The target was the bacterial mRNA interferase RelE: MHGLAFLPEALAEWNALDKGVRSQFRKALEKRLKSPVVESARLRGDLRECFKIKLQSSGHRLVYTIENDQLVVIVVAIGKRDNLAVYKASTKRLS

The starting antibody Fv, with heavy (HC) and light (LC) chains each numbered sequentially, was: VH: QVQLVQSGAEVKKPGASVKVSCKAFGYTFTDYYMHWVRQAPGQGLEWVGWIDPDDGDTNYAQKFQGRVTMTRDTSISTAYMELSRLRSDDTAVYYCARSILVAPFLDIWGQGTMVTVSS VL: DIQMTQSPSSVSASVGDRVTIACRASESVVMLVNWYQQRPGKAPQLLIYAASFLQSGVPSRFSGSGSGTDFTLTINSLQPEDFATYYCQQDRRPPLTFGGGTKLEIK

The two are predicted to dock like this:
């Protein structure tokens, strides 16, 4: 199982989620930590080292990256995908 | 406003059991893991284990396997740790503390419960 | 199990001093080291997570650094409330393990 960390901004976003959304992300993250490289979830461009978890019912996205040789997942941003805000925040937080 | 409140001090004889409670306030109890950490007088911190309040899954440090049981009651947002076959070296302050997932940091701690084991 | 070794076990310092506390892991924990402050008679409080991120409400005079096996907590310009015991802790994998603590005392 991989280790897990949050960027400070992502931790704040996690703590602000509604109960139902946070519960779904918790379960999805626990599953993803067992095998976090999921090529179908890989992002593009400046975020090509990042992956997403999508919650279909609420439209929320969670963006994470991986410390490759050290087996640690770092949550970068959490938010809705309704205006690309989560991806723009991810780019800013990783620059 | 996020807070963990623990039950009061306990005095027990060797061989008895103790059950400490930890009530969560101000957050969704089932979304965060609950850990137990103890501290013997004048000593450092020792991890006992965790419980996932959502499904009741647990993980105990090897030292406590067979003597510790962690449970929860989600209807009152309360976690419990029971330690059996108590010995004098189980005398410690027992803390509950929450984390987001199995391994992350312990961001909120209860005030601690002193358990004294003496003849 | 991952062992965490803290040094020094105690340090005497004056208000206004800069203090550095070291923590070494027995194997790489990447950046997964947390630091806690425990004032006498109180529960531990999280100061720093993931080696270098300040918990909300923690004064900026606290900082953390390191990766792999060697980590430090630095307190710039000590204040009276900083005299406490400090623990490092790894959360790379269970069992969670703590350093032995560093007691920071008034000189």
């Amino acid at each position: 199982m991989h280790g897990l960390a949050f960027l400070p901004e992502a931790l704040a976003e996690w703590n602000a989620l509604d109960k139902g959304v946070r519960s779904q992300f918790r379960k999805a993250l626990e599953k993803r930590l067992k095998s976090p490289v999921v090529e179908s979830a890989r992002l593009r461009g400046d975020l090509r080292e990042c992956f997403k978890i999508k919650l279909q019912s609420s439209g929320h996205r969670l963006v994470y990256t991986i410390e490759n040789d050290q087996l640690v997942v770092i949550v970068v941003a959490i938010g809705k995908r309704d205006n690309l805000a989560v991806y723009k925040a991810s780019t800013k937080r990783l620059s | 406003q996020v807070q963990l409140v623990q039950s009061g001090a306990e005095v027990k004889k060797p061989g008895a059991s103790v059950k400490v409670s930890c009530k969560a306030f101000g957050y969704t109890f089932t979304d965060y893991y609950m850990h137990w950490v103890r501290q013997a007088p004048g000593q450092g911190l020792e991890w006992v284990g965790w419980i996932d309040p959502d499904d009741g899954d647990t993980n105990y440090a090897q030292k406590f396997q067979g003597r510790v049981t962690m449970t929860r009651d989600t209807s009152i947002s309360t976690a419990y740790m029971e330690l059996s076959r108590l010995r004098s070296d189980d005398t410690a302050v027992y803390y509950c503390a929450r984390s987001i997932l199995v391994a992350p940091f312990l961001d909120i701690w209860g005030q601690g419960t002193m358990v004294t084991v003496s003849s | 199990d991952i062992q965490m070794t803290q040094s020094p076990s105690s340090v005497s310092a004056s208000v206004g001093d800069r203090v550095t506390i070291a923590c070494r892991a027995s194997e790489s924990v990447v950046m997964l080291v947390n630091w806690y402050q425990q004032r006498p008679g109180k529960a531990p409080q999280l100061l720093i997570y993931a080696a270098s991120f300040l918990q909300s409400g923690v004064p900026s005079r606290f900082s953390g650094s390191g990766s792999g096996t060697d980590f430090t907590l630095t307190i710039n310009s000590l204040q009276p409330e900083d005299f406490a015991t400090y623990y490092c802790q790894q959360d790379r994998r269970p069992p969670l393990t703590f350093g032995g603590g560093t007691k920071l005392e008034i000189k």

Every verdict on binding here came from a prediction about a computed structure, and nothing was measured.

The first step combined HC Y33Q, V102Y and P104Y. HC Y33 had hydrogen-bonded to target E30, HC V102 had grazed target M1, and HC P104 had no lasting contact. With these mutations, predicted binding came out stronger than for the starting design, making this the baseline. HC Y102 packed against target L4, E30 and L33 and took over hydrogen bonding to E30, while HC Q33 and Y104 made no stable contact. HC A103 gained target F6, though HC L101 lost target L4 and L29. The new packing plausibly helped, but no single mutation could be credited.

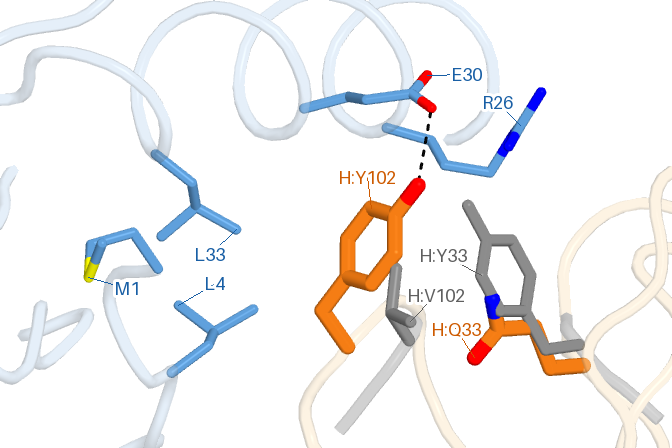
HC V102Y and Y33Q near target L4, E30 and L33, with old side chains gray, new ones orange and target residues blue. Dashes in these pictures mark polar contacts in a single prediction; only those that persist from model to model count as bonds in the text.

Next came HC Y102N with LC Y49L and F53I. Besides the tyrosine just introduced, this replaced LC Y49, which lay against target L11, and LC F53, which covered target L7 and P8. The set probably impaired binding, according to the prediction, and was dropped. HC N102 kept only target L33, LC L49 shifted to target F6, and LC I53 retained both partners. Removing three rings together may have left the hydrophobic surface less well covered.

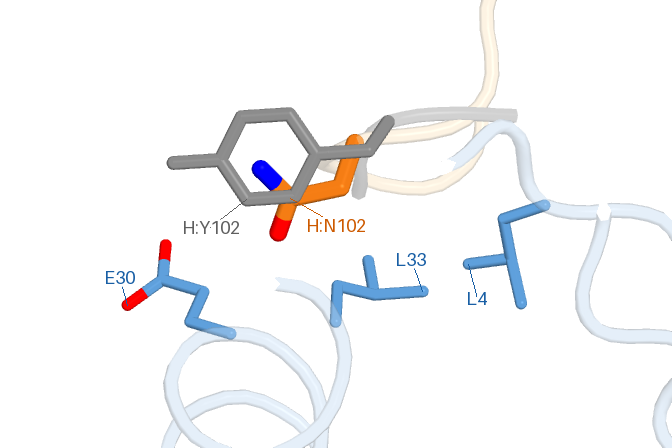
HC Y102N beside target L4, E30 and L33.

The third step tried HC A103E and Y104P with LC R92F. HC A103 had nestled against target L4 and F6, HC Y104 had no regular partner, and LC R92 had skimmed the target's N-terminus and L71. When these went in, what we saw was far looser predicted binding, so the baseline stood. The complex could not be modelled reliably, leaving no new contacts to interpret. Putting a carboxylate against hydrophobic side chains was one possible cause.

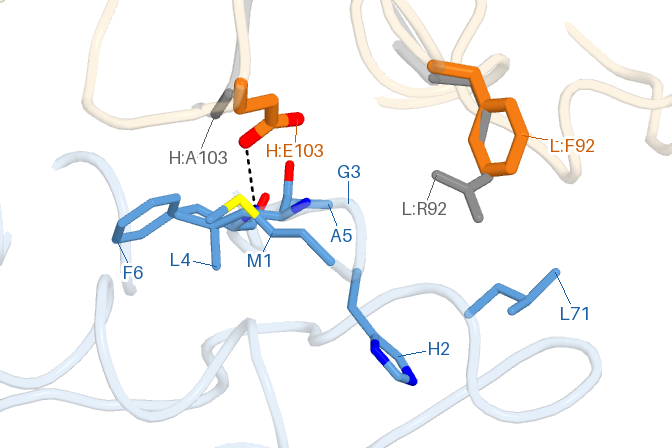
HC A103E and LC R92F with target M1 through F6 and L71.

HC T28D was then paired with LC V30H. HC T28 had rested on target K19 and hydrogen-bonded to target R22, while LC V30 had touched target L71 and V72. In the modelled complex, the pair was roughly affinity-neutral and was not kept. HC D28 formed a salt bridge with target R22, HC T30 and D31 gained polar contacts, and LC H30 kept the valine's partners. The contacts did not explain why the added bonds brought no net gain.

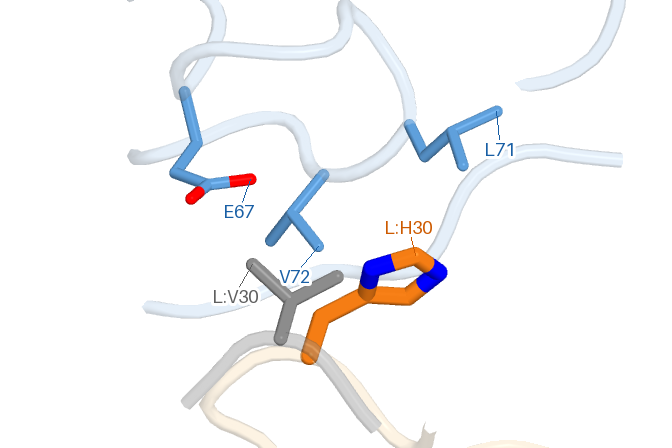
LC V30H near target E67, L71 and V72.

The fifth step made HC D31I and LC R92K, replacing an aspartate salt-bridged to target R22 and the arginine at the interface's edge. Once both were in the sequence, predicted affinity was lower, and they were discarded. HC I31 leaned on target R22 and S23, but HC T28 lost its hydrogen bond to that arginine and HC Y32 its packing there. LC K92 only brushed target G3 and Q70. Removing a negative charge from beside a basic patch was the likeliest cost.

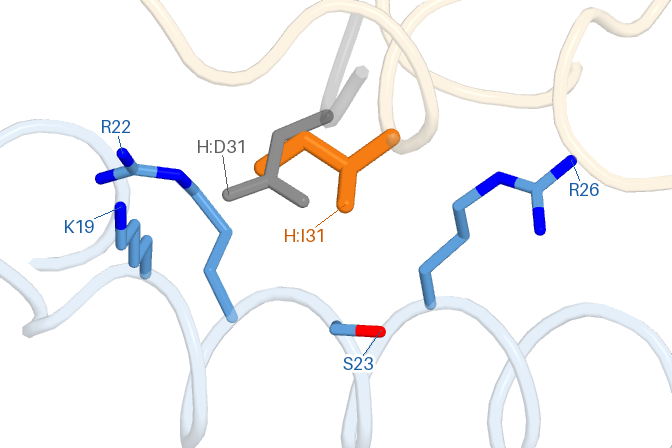
HC D31I among target K19, R22, S23 and R26.

HC T28D returned, now with LC Q55F. The threonine still contacted target K19 and R22, whereas LC Q55 had no consistent partner. With this pair, computed binding came out stronger than for the baseline, and both mutations were carried forward. HC D28 again bridged to target R22, HC T30 and D31 engaged target K19, and HC D31 bonded to target S23. LC F55 just reached target L11. Since HC T28D had also appeared in the neutral step, either the phenylalanine helped or LC V30H had masked a benefit of the aspartate.

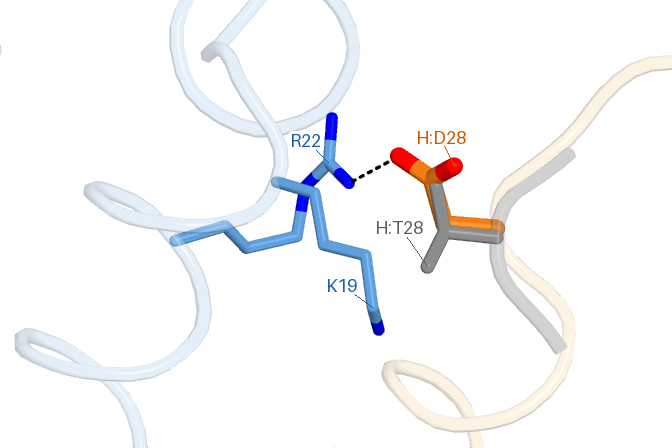
HC T28D beside target K19 and R22.

The seventh step combined the reversions HC D28T and Y102V with HC D52E. HC D28 and D52 had formed salt bridges with target R22 and R26 respectively, and HC Y102 had contacted target M1, E30 and L33. The prediction was that this probably weakened binding, so nothing was adopted. Both bridges disappeared, HC E52 sat near the like-charged target E30, and HC V102 packed against target L4 and L33. Poorer charge matching was a reasonable, though unisolated, explanation.

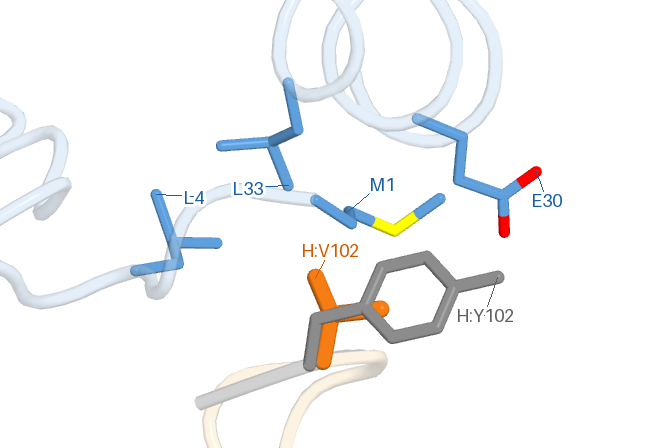
HC Y102V with target M1, L4, E30 and L33.

LC V30N, Y49W and R92H followed. LC V30 had sat against target L71 and V72, LC Y49 had touched target L11 and hydrogen-bonded to the target F6 backbone, and LC R92 had made only glancing contacts. Introducing them gave looser modelled binding, and the baseline stayed. LC N30 lost target L71, and LC H92 held no stable contact. LC W49 kept the tyrosine's interactions and added target P8, so the losses at the edge may have mattered, although the larger ring could not be ruled out.

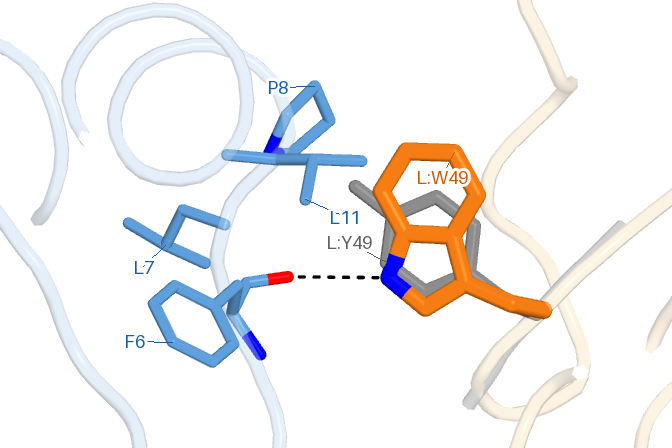
LC Y49W near target F6, L7, P8 and L11.

The ninth step joined HC A103N, at the alanine facing target L4 and F6, with LC R92S, at the arginine near the target's N-terminus. For the computed complex, this variant was an affinity-reducing change and was set aside. Neither new side chain kept a steady hold on the target. As with glutamate earlier, a larger polar group at HC 103 may have suited that greasy spot less well than a methyl.

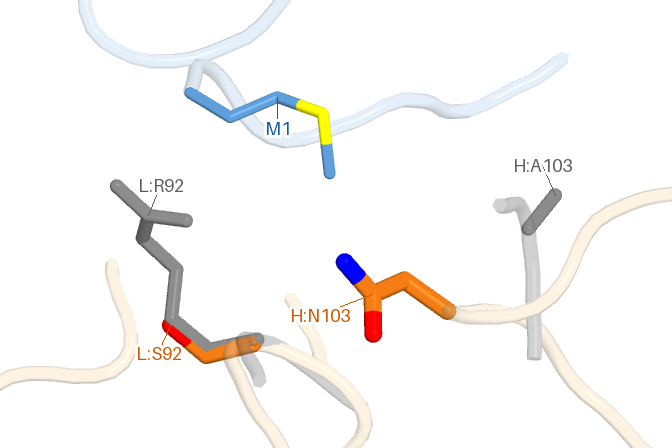
HC A103N and LC R92S with target M1, the old binder superimposed on the new pose.

LC R92S was tried again alongside LC F53D, which replaced the ring lying over target L7 and P8. Once these were in, expected affinity was far lower, and neither was kept. LC D53 retained only target P8, and LC S92 again lost the arginine's faint contacts. Aspartate probably paid to shed water against a nonpolar patch that offered no countercharge.

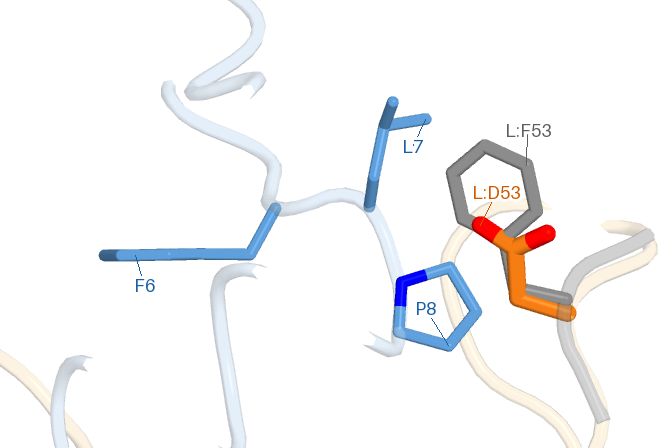
LC F53D beside target F6, L7 and P8.

The next step paired HC D54Y with LC F53I. HC D54 had been salt-bridged to target R26, and LC F53 still covered target L7 and P8. With the pair, predicted binding came out weaker than for the baseline, which was retained. HC Y54 lay along target R26 and K27 and hydrogen-bonded to the latter, while LC I53 reached only target P8. The tyrosine's new contacts apparently could not make up for the lost ion pair, the lost phenyl ring, or both.

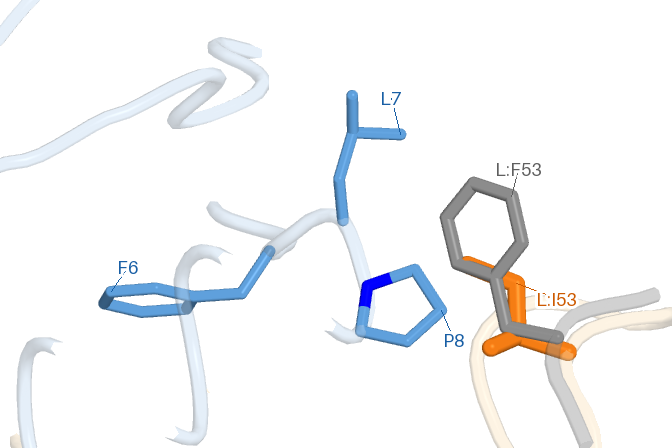
LC F53I next to target F6, L7 and P8.

Two tryptophans came next, HC D31W and LC Y49W. HC D31 had bridged to target K19 and R22 and bonded to target S23, and LC Y49 had held target L11 and the F6 backbone. Judging by the model, these probably impaired binding severely, and they were dropped. HC W31 merely packed against target K19 and R22, and LC W49 touched target P8 and L11 without the backbone bond. HC D28 also lost its salt bridge and HC Y32 its packing, suggesting that a bulky, uncharged residue at HC 31 disturbed its neighbours.

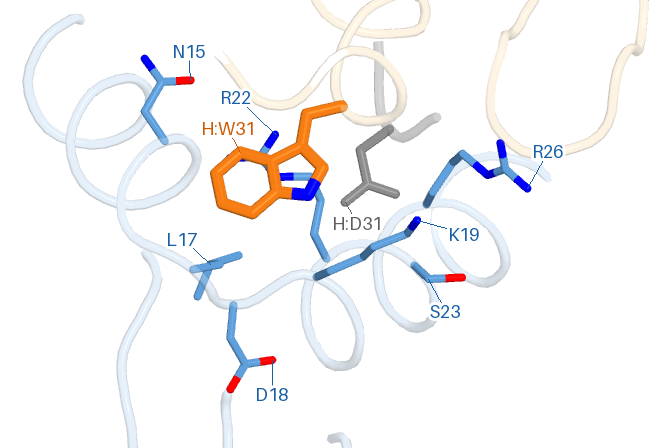
HC D31W amid target N15, K19, R22, S23 and R26.

The thirteenth step made HC I100W and L101Q in CDR-H3. The isoleucine had fitted against target F6, L11 and W14, and the leucine against target R26. On introducing them, we saw much looser predicted binding, so the baseline held. HC W100 contacted target L4, F6 and W14, and HC Q101 added a hydrogen bond to target R26, but HC Y32 stopped packing against target W14 and R22. This hydrophobic centre seemed to tolerate the extra bulk, the polarity or their combination poorly.

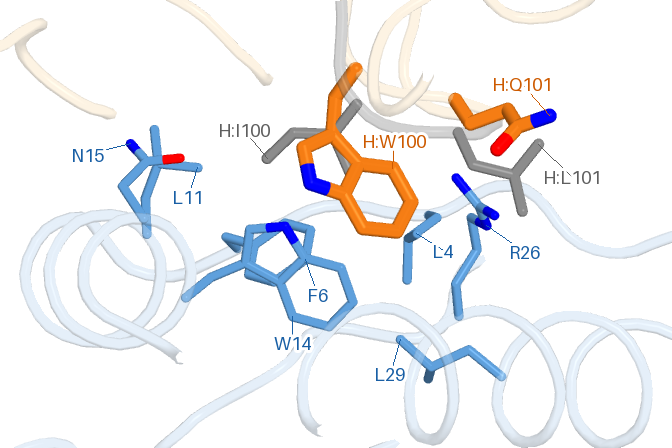
HC I100W and L101Q with target L4, F6, L11, W14 and R26.

HC Y102S was then combined with LC L32Q. HC Y102 had lain against target M1, E30 and L33, hydrogen-bonding to the glutamate, and LC L32 had touched target V72. In the predicted complex, this variant was affinity-enhancing and became the baseline. Both new residues made only light contact, HC S102 with target H2, L4 and L33, and LC Q32 with target G3, L4 and V72. HC L101, however, gained target L4 and W14, perhaps because the loop had room to settle. The contacts explained the gain only partly, since HC A103 lost target F6 and HC D52 approached the like-charged target E30.

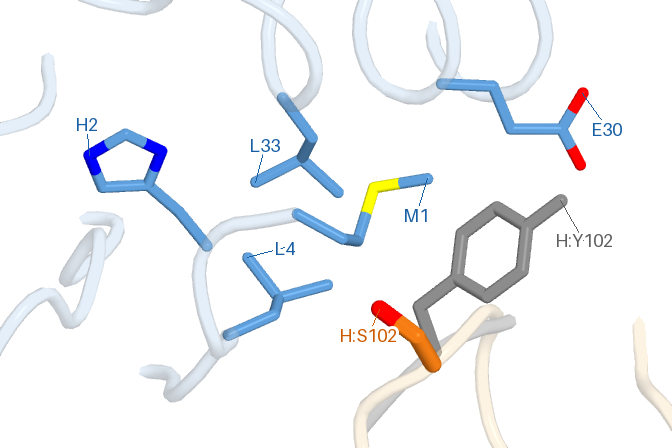
HC Y102S near target M1, H2, L4, E30 and L33.

Another step tried HC Y32G and S102D. HC Y32 had packed against target W14 and R22 and hydrogen-bonded to target N15 and R22, while the serine had hardly touched the target. With both in the sequence, computed affinity was far lower, and they were rejected. HC G32 kept none of those contacts, HC D28 lost its salt bridge, and HC D102 only grazed target L4 and L33. Losing the tyrosine probably unsettled CDR-H1, though a charge near those leucines may also have hurt.

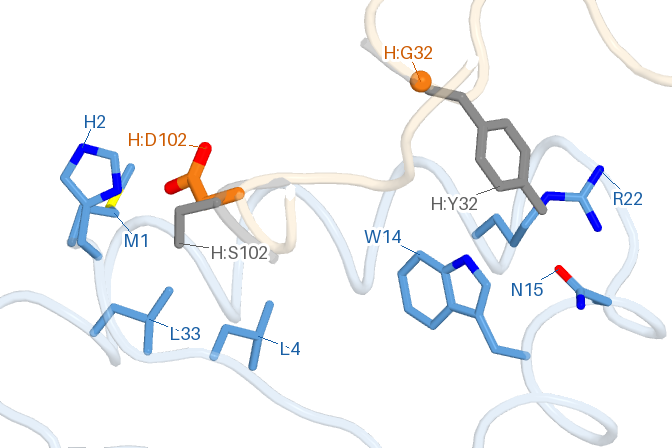
HC Y32G and S102D with target L4, W14, N15, R22 and L33.

The best design came from the fourteenth step. It carried HC T28D, Y33Q, V102S and P104Y with LC L32Q and Q55F, had a confidently modelled interface, and was predicted to bind far better than the start.

Its sequence was: VH: QVQLVQSGAEVKKPGASVKVSCKAFGYDFTDYQMHWVRQAPGQGLEWVGWIDPDDGDTNYAQKFQGRVTMTRDTSISTAYMELSRLRSDDTAVYYCARSILSAYFLDIWGQGTMVTVSS VL: DIQMTQSPSSVSASVGDRVTIACRASESVVMQVNWYQQRPGKAPQLLIYAASFLFSGVPSRFSGSGSGTDFTLTINSLQPEDFATYYCQQDRRPPLTFGGGTKLEIK

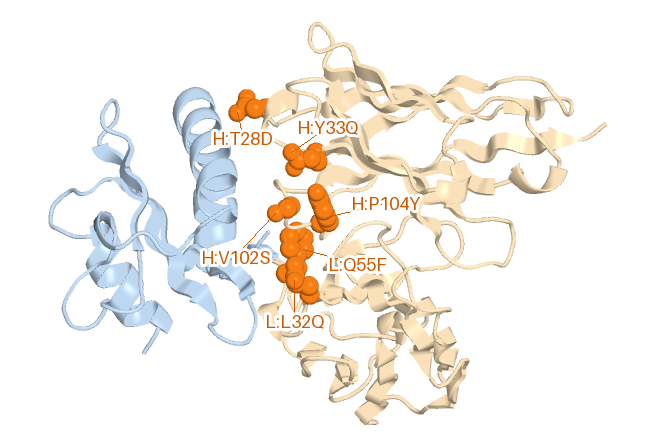
The whole final complex, with the target pale blue, the binder pale orange and side chains that differ from the start as orange spheres.

Overall, the predictions favored acidic and hydrogen-bonding side chains opposite the target's basic helix, with HC D28, T30, D31 and D54 facing target K19, R22 and R26, and HC Y32 spanning target W14, N15 and R22. For the hydrophobic centre around target L4, F6 and W14, they favored aliphatic HC I100 and L101 and a small HC A103. Aromatic HC F105 and LC Y49, F53 and F55 covered target F6, L7, P8 and L11, while nonpolar LC V30 and M31 met target V72 and I74. HC 102 appeared in improved designs as both tyrosine and serine, so more direct contact there was not necessarily better.

The predictions argued against removing the acids, putting charged or polar groups at HC 101, HC 103 or LC 53, stripping the ring from HC 32, or placing tryptophan at HC 31, HC 100 or LC 49. Every variant that replaced LC R92 also fared worse, despite its slight contacts. Because mutations always came in groups, each of these preferences remained an inference.